Mutating a minibinder against an SGNH hydrolase

The target is an SGNH hydrolase from Undibacterium, possibly a single domain of it: MKFSYWPELLAAPLYPLLAWQGRRTRAATPRLPEASDQPHGLWSHASRPVDNLRVLGIGESPVAGVGVANYQEAITAQMAKALADKLDTAVEWQALGQNGARLSWARQALPVFRHAQGHDSPAWDVILLAFGVNDTTSFCPANSYRAELQSLLDELQLMLKTTGLIVLAGVPPMQVFPALPAPLRQVLGMKAHALDQINREMAMSRARVLHLPFTANLQDARLMAEDGYHPSALGVSIWAEELAKTFLQNRQEK

The starting binder has 93 residues: DDEDEEFLEKVLEAAESGDEDNPYGSPGVKTAAAYVEEFRENGNDEIVRVLARSFRQVAKLAENPSEEAEKKAEKIYEKRAKLLKKLEEEEEE

Predicted starting complex, target first:
Amino acid sequence: MKFSYWPELLAAPLYPLLAWQGRRTRAATPRLPEASDQPHGLWSHASRPVDNLRVLGIGESPVAGVGVANYQEAITAQMAKALADKLDTAVEWQALGQNGARLSWARQALPVFRHAQGHDSPAWDVILLAFGVNDTTSFCPANSYRAELQSLLDELQLMLKTTGLIVLAGVPPMQVFPALPAPLRQVLGMKAHALDQINREMAMSRARVLHLPFTANLQDARLMAEDGYHPSALGVSIWAEELAKTFLQNRQEK
Amino acid sequence: DDEDEEFLEKVLEAAESGDEDNPYGSPGVKTAAAYVEEFRENGNDEIVRVLARSFRQVAKLAENPSEEAEKKAEKIYEKRAKLLKKLEEEEEE
Repeated sequence: MKFSYWPELLAAPLYPLLAWQGRRTRAATPRLPEASDQPHGLWSHASRPVDNLRVLGIGESPVAGVGVANYQEAITAQMAKALADKLDTAVEWQALGQNGARLSWARQALPVFRHAQGHDSPAWDVILLAFGVNDTTSFCPANSYRAELQSLLDELQLMLKTTGLIVLAGVPPMQVFPALPAPLRQVLGMKAHALDQINREMAMSRARVLHLPFTANLQDARLMAEDGYHPSALGVSIWAEELAKTFLQNRQEK
Repeated sequence: DDEDEEFLEKVLEAAESGDEDNPYGSPGVKTAAAYVEEFRENGNDEIVRVLARSFRQVAKLAENPSEEAEKKAEKIYEKRAKLLKKLEEEEEE
């Protein structure tokens, strides 16, 4: 079967029941808040760096700190921390996230963010994009997702330092999310995989874009927050370590 | 069979119109409807019949949603996915 049309064909007959399952799941799942502290910071080191590395995270609920106590425990800050430790250097970080966000939100939010930063704001060493779950649950058509991602990446590449890279976080395997009942979980798992194949294809076609497929064992309950849907602080820490490794391994080769 | 096809036509009409009051008026169903039309144009009649049966079977379950309806829907999903995969493979050969 071709990946691009199977999620829609299998989901469409189920839709009235899937809609009911979605409403029931949403009503039964604890609503975890976004982090409320500063969405930016600096991991400093005793060494005196020439220039700070700069990490921008753009994404949905994990970038907004849902599932953890504060932004320092969220994915952008944790990736920056892992880089600071591995490079023994200072790393600045900024999170631009929203619970419930899709790629289309990022397209609208980015100009506002850039305006607030000012015309002379420094470029970025790493831009982390962490989307896909909300595009999956809304059943974003594959061609729409591809077009939004292509446009977003074109704009973000202009914001990179000469050696900077964009890292696309893989869409997680939603079929194993504890919060999701069958058959909703299988349908969403298939759609998430299809959208992540678009992420992979986009990264393969762009020299300065990396794709890190999601590899964490989500059957390990310690990696999920209490809602069975968002990553816990431990899950974020493991994920951040893999993102930092991927950036460093490819920084020399790209 | 005739009833399955009649129901499918109602689904396709709802998907095309985008009527938000109809459960089949959603964007996801609109995408699927485009593939159904493609299957018809290519002469994939058995795939269309399998889909029509699935739409009607689940519509009956959704009249009284429950955990039991969920279990039945999961079995329908699995059976139809396997059958559609087999039919697609036969078409490609």

All structures and changes in binding described here come from a computational model, and none has been observed in an experiment.

1. What does F55L/A69E do to the starting design, our first baseline? F55, in the binder's helix 3, packs against the target's A12 and P13, while A69, in helix 4, grazes the target's L17. The pair is predicted to impair binding severely and is dropped. The model finds no reliable placement for this binder, so there are no new contacts to read. Lost aromatic surface or a charge beside leucine could be responsible.

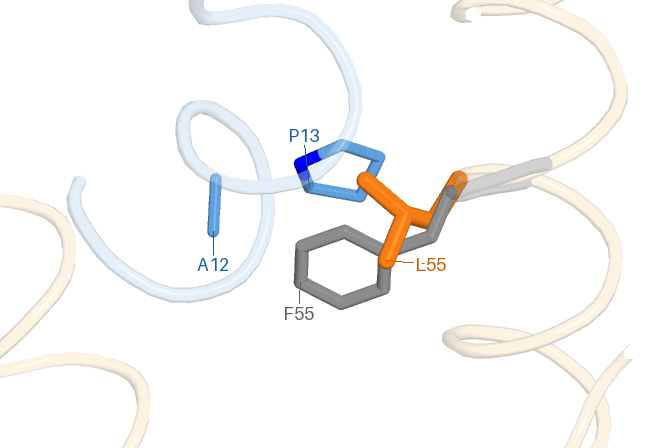
F55L near the target's A12 and P13, with the old side chain gray, the new one orange and target residues blue. Here and below, any dashes link polar atoms that lie close in one sampled model; only those that persist from model to model count as bonds in the text.

2. How does the binder fare with E70Y? In helix 4, E70 lies against the target's W20 and Q21, hydrogen-bonds to Q21 and forms a salt bridge with R24. This variant is expected to be a much weaker binder, so E70 stays. Tyrosine still packs on W20 and Q21 and adds the target's L17 and P183, but both polar links are gone. The extra packing apparently cannot replace them.

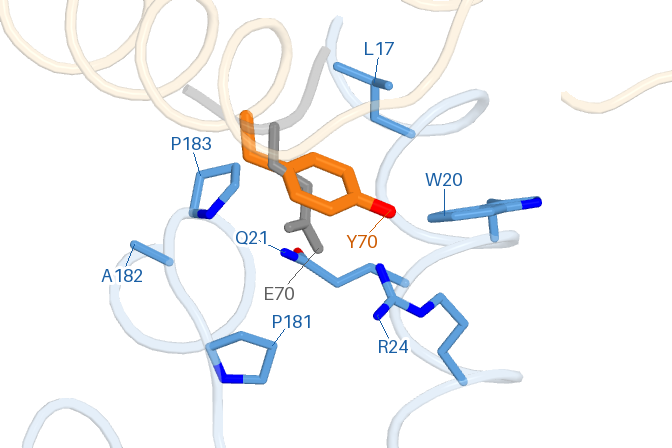
E70Y among the target's L17, W20, Q21, R24 and P183.

3. What about E70M/E74D? Along with the links made by E70, this step alters E74, which rests on the target's A182 and P183 and hydrogen-bonds to Q186. The prediction is impaired binding, and neither mutation is kept. M70 covers the same residues as tyrosine did and likewise lacks the polar links. The shorter D74 retains only P183. Both glutamates probably offer a useful combination of reach and polarity, though their shares of the loss are unknown.

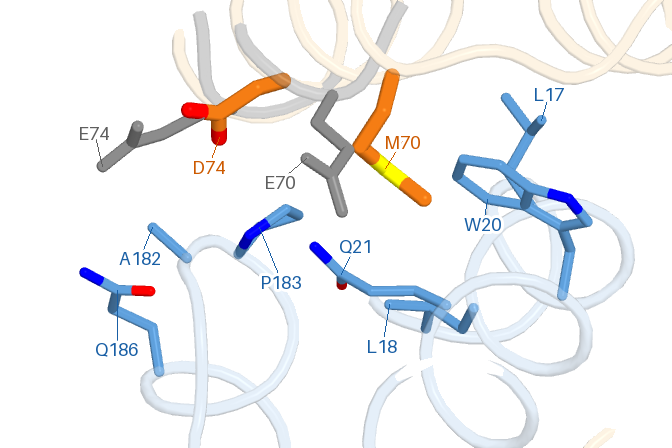
E70M/E74D with the target's L17, W20, Q21, A182, P183 and Q186.

4. What follows from F39N/E67D? F39, in the binder's helix 2, packs on the target's L9, and E67, in helix 4, only brushes R24. Binding is predicted to be greatly impaired, leaving the baseline unchanged. D67 gains a salt bridge with R24, but N39 has no lasting contact with the target, and binder E88 loses its hydrogen bond to W6. Removing a hydrophobic ring from beside leucine may cost more than the new charge pair returns.

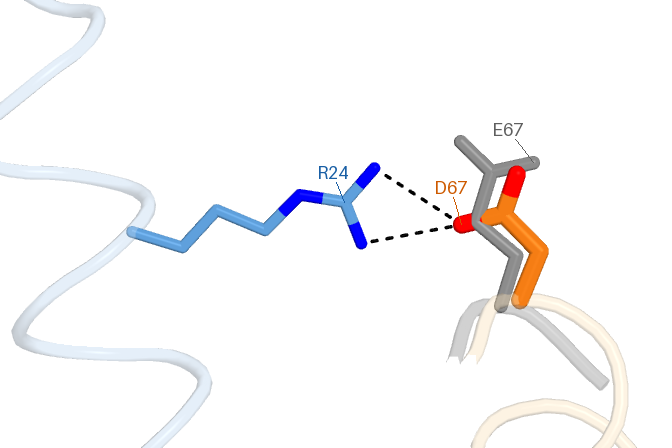
E67D beside the target's R24.

5. What happens with T31R? T31, in helix 2, sits against the target's E8. The mutation is predicted to improve binding and enters the baseline. Arginine forms a salt bridge with E8, hydrogen-bonds to the backbone of the target's F139 and packs on P141. Elsewhere, binder F39 gains contact with Y5. A long, positively charged side chain seems well suited to joining the acidic residue on the target helix with the neighboring loop.

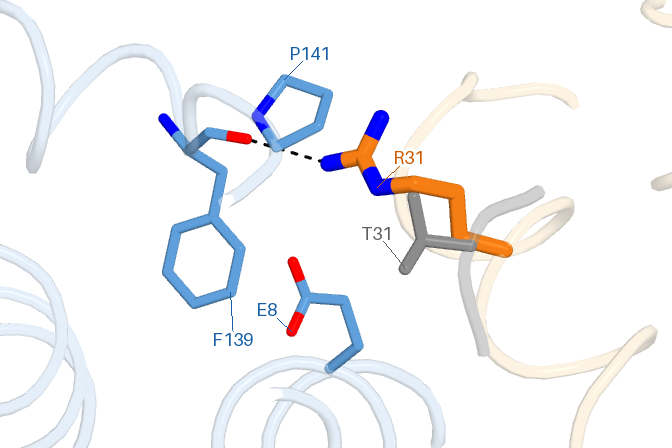
T31R with the target's E8, F139 and P141.

6. How does A32H/E88K compare with the baseline? A32, in helix 2, packs on the target's E8 and L9. E88, in helix 4, touches K2 and W6 and hydrogen-bonds to Y5 and W6. A far weaker binder is expected, and the pair is discarded. H32 reaches the target's A12, F139 and E8 backbone, but R31 loses its salt bridge. K88 lies on F3 and W6 without the glutamate's hydrogen bonds. Crowding at 32 and charge reversal at 88 are both plausible causes.

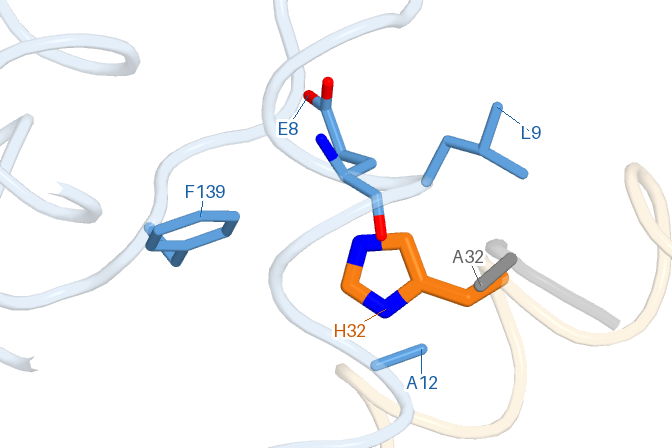
A32H near the target's E8, L9, A12 and F139.

7. What is the effect of R31V/E92T? R31 links the target's E8 to the loop bearing F139 and P141, while E92, at the end of helix 4, hardly meets K2. These mutations are predicted to impair binding and are not carried forward. V31 packs on E8 and P141, but can form neither the salt bridge nor the backbone hydrogen bond. T92 makes no persistent contact. Given step 5, losing arginine's polar links is the likelier explanation.

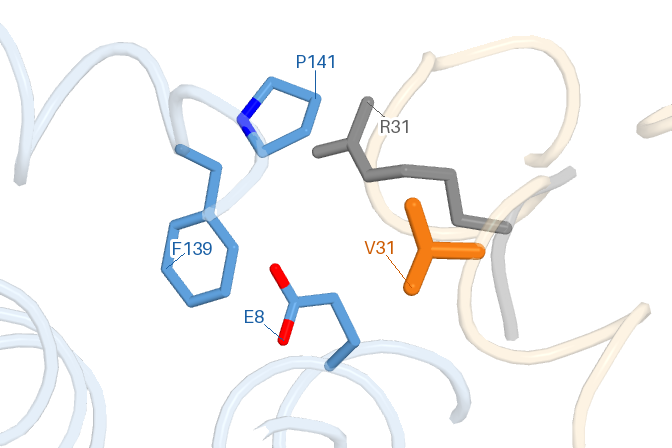
R31V beside the target's E8, F139 and P141.

8. Where does F39I lead? The binder's F39 now packs on both Y5 and L9 of the target. The isoleucine variant is expected to be a much weaker binder, so phenylalanine remains. I39 touches the same residues, which leaves the loss unexplained locally. Contacts shift elsewhere, however, and binder R31 loses its salt bridge with E8. The flat ring may help seat helix 2 in a way that a branched side chain does not.

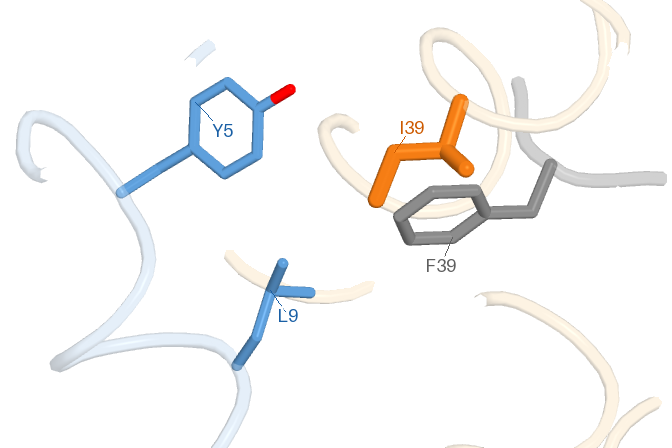
F39I against the target's Y5 and L9.

9. What comes of F55K/E88F? Binder F55 covers the target's A12 and P13, and E88 packs on K2 and W6 while hydrogen-bonding to Y5 and W6. The model predicts sharply impaired binding, and the baseline stands. No trustworthy bound arrangement emerges. Lysine would put a charge on a nonpolar patch, and phenylalanine cannot supply the glutamate's hydrogen bonds, so either might be at fault.

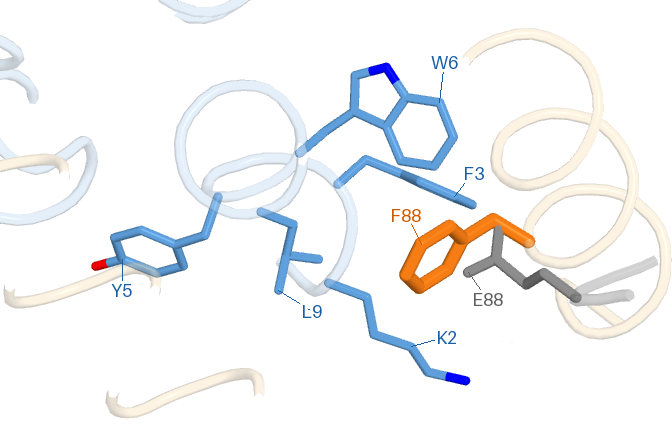
E88F near the target's K2, F3, Y5, W6 and L9.

10. How does F39Y/E74D turn out? F39 rests on the target's Y5 and L9, while E74 touches A182 and hydrogen-bonds to Q186. Although both changes are chemically modest, they are predicted to impair binding heavily and are set aside. The model cannot settle on how this binder docks. An added hydroxyl may fit poorly at 39, or aspartate may fall short of Q186, as it does in step 3.

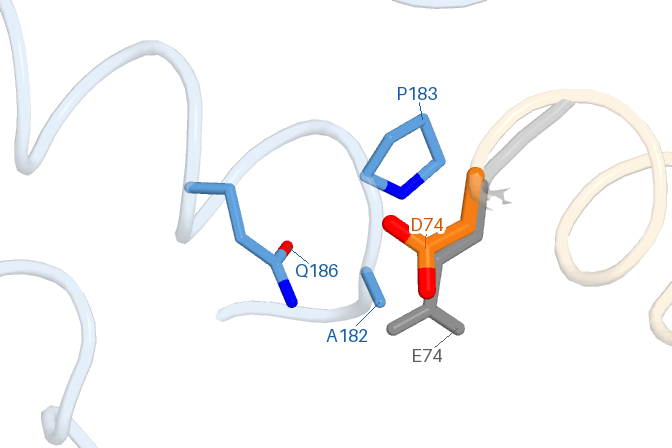
E74D with the target's A182, P183 and Q186.

11. What does A32G/A81L bring? A32, in helix 2, lies on the target's E8 and L9, and A81, in helix 4, on L10. The result is expected to be a stronger binder and becomes the baseline. G32 only skims the target, whereas L81 packs on W6, L10 and M190. Binder S26 also gains a hydrogen bond to Y15, and binder L51 meets L9. Leucine may fill a hydrophobic gap while glycine lets helix 2 resettle, but neither is tested alone.

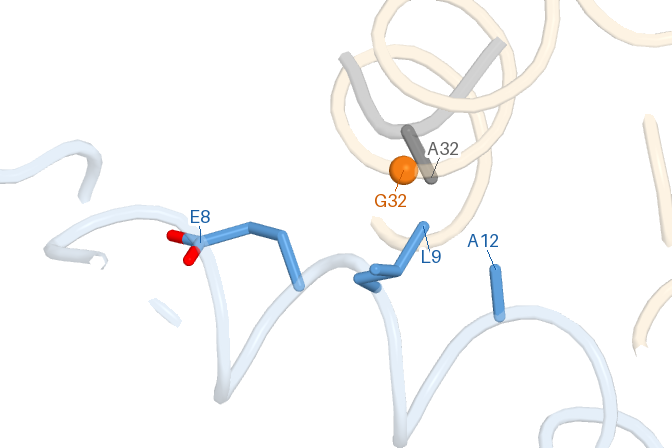
A32G beside the target's E8, L9 and A12.

12. What happens under Y77R/E92Y? From helix 4, Y77 spans the target's L10, L14, P183, Q186 and V187, and E92 now forms a salt bridge with K2. Predicted binding is greatly impaired, so both original residues stay. The complex is too uncertain to show new contacts. Arginine is probably a poor match for the mostly hydrophobic surface under Y77, though giving up the charge at 92 could contribute.

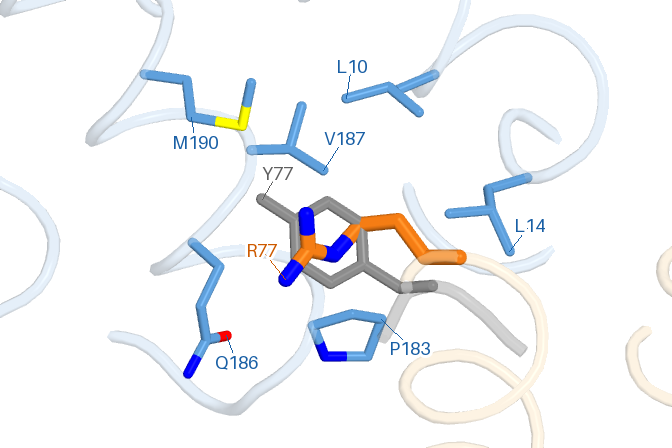
Y77R among the target's L10, L14, P183, Q186, V187 and M190.

13. What about V36R/E67Q? V36, in helix 2, makes only glancing contact with the target's L9, and E67 has no consistent partner on the target. This pair is predicted to impair binding severely and is left behind. Again, no dependable docking is found. A bulky, charged residue beside L9 is the more obvious suspect, although the step does not separate the two mutations.

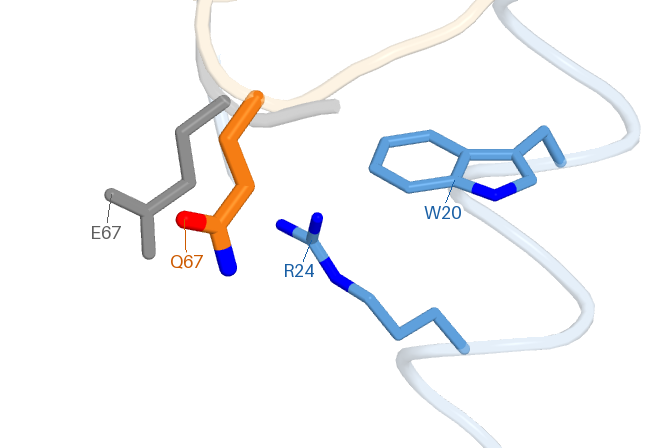
E67Q near the target's W20 and R24.

14. How does the binder respond to A69Y/R80Y? Both positions lie in helix 4, where A69 grazes the target's L17 and R80 grazes L10. The expectation is a much weaker binder, and the baseline holds. Y69 packs on L17 and W20, Y80 packs on L10 and P13, and they hydrogen-bond to the backbones of L17 and L9, respectively. Yet binder E70 loses its packing on Q21, and E74 its hydrogen bond to Q186. The rings may nudge the helix away from its established partners.

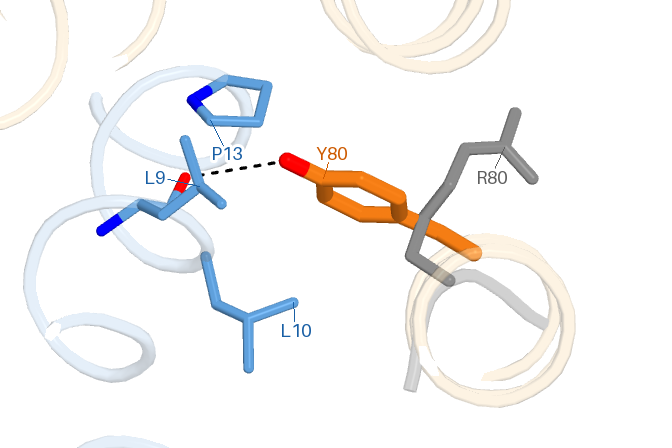
R80Y with the target's L9, L10 and P13.

15. What does P23I do? P23, in a binder loop, lightly touches the target's Y15 and P16. Predicted binding is essentially unchanged, and the baseline keeps proline. Isoleucine packs more fully on both residues. That gain may be too peripheral to matter, or may be offset by losing proline's restraint on the loop.

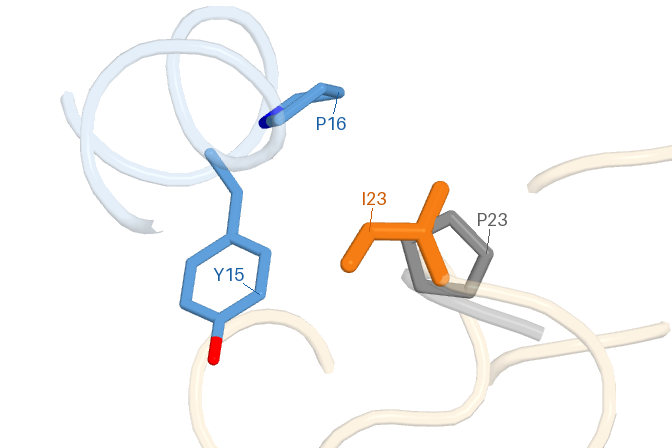
P23I beside the target's Y15 and P16.

16. What results from G28V/V36I? Both sit in helix 2, where G28 has no regular target contact and V36 just reaches the target's L9. Together they are predicted to improve binding, and both join the baseline. V28 packs on the target's Y15 and F139, and I36 rests properly against L9. Modest hydrophobic additions seem to close gaps without displacing other contacts, though the credit cannot be divided between them.

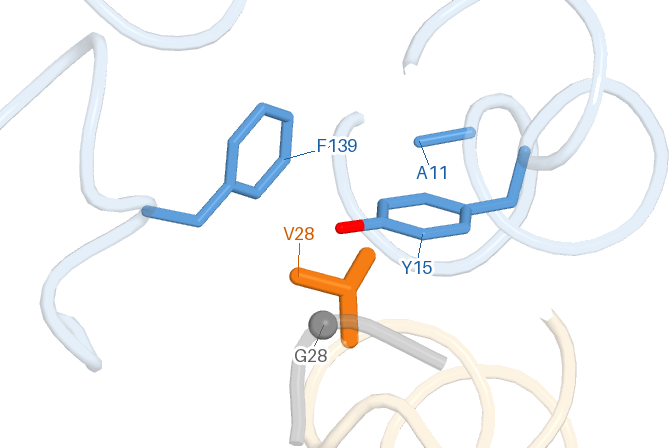
G28V near the target's A11, Y15 and F139.

17. How does Y35R compare? Y35, in helix 2, lies against the target's Y5 and E8. The variant is expected to bind about as well as the baseline, and tyrosine is retained. R35 packs on the target's M1, Y5 and L9 but forms no salt bridge with E8, and binder F39 loses contact with Y5. The gains and losses in packing appear to cancel.

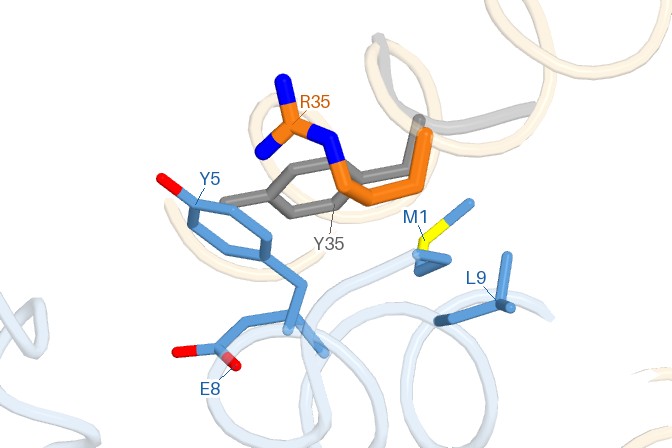
Y35R with the target's M1, Y5, E8 and L9.

The best design is the baseline from step 16, carrying G28V/T31R/A32G/V36I/A81L. It has a confidently modelled interface and is expected to be a far stronger binder than the starting design.

Its sequence is: DDEDEEFLEKVLEAAESGDEDNPYGSPVVKRGAAYIEEFRENGNDEIVRVLARSFRQVAKLAENPSEEAEKKAEKIYEKRLKLLKKLEEEEEE

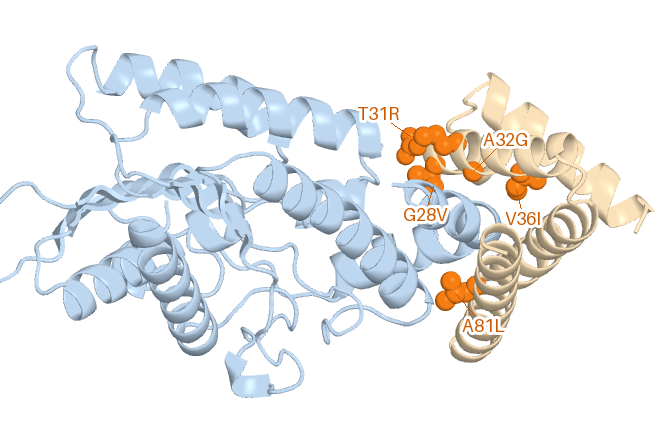
The whole final complex, with the target pale blue, the binder pale orange and side chains that differ from the start shown as orange spheres.

What, then, does this target want from a binder? The predictions favor close hydrophobic coverage of its helical surface from Y5 to W20. Binder F39 and I36 cover L9, F55 and V58 cover P13, and V28 lies between Y15 and F139. Y77 spans L10, L14 and V187, while L81 meets W6 and M190. Phenylalanine is favored at 39, where even isoleucine does poorly. The predictions also favor keeping the rings at 55 and 77 and a very small residue at 32, though that evidence comes from paired mutations.

Around this core, the predictions favor long polar side chains with specific partners: arginine at 31 for the target's E8 and F139 backbone, and glutamates at 70 and 74 for Q21 and Q186. Glutamate at 88, beside W6, is also worth keeping, while positions 23 and 35 tolerate the substitutions tried. The predictions argue against adding charge to the hydrophobic core, trading polar links for bulk, or placing tyrosines at both 69 and 80, where added contacts come with the loss of established ones.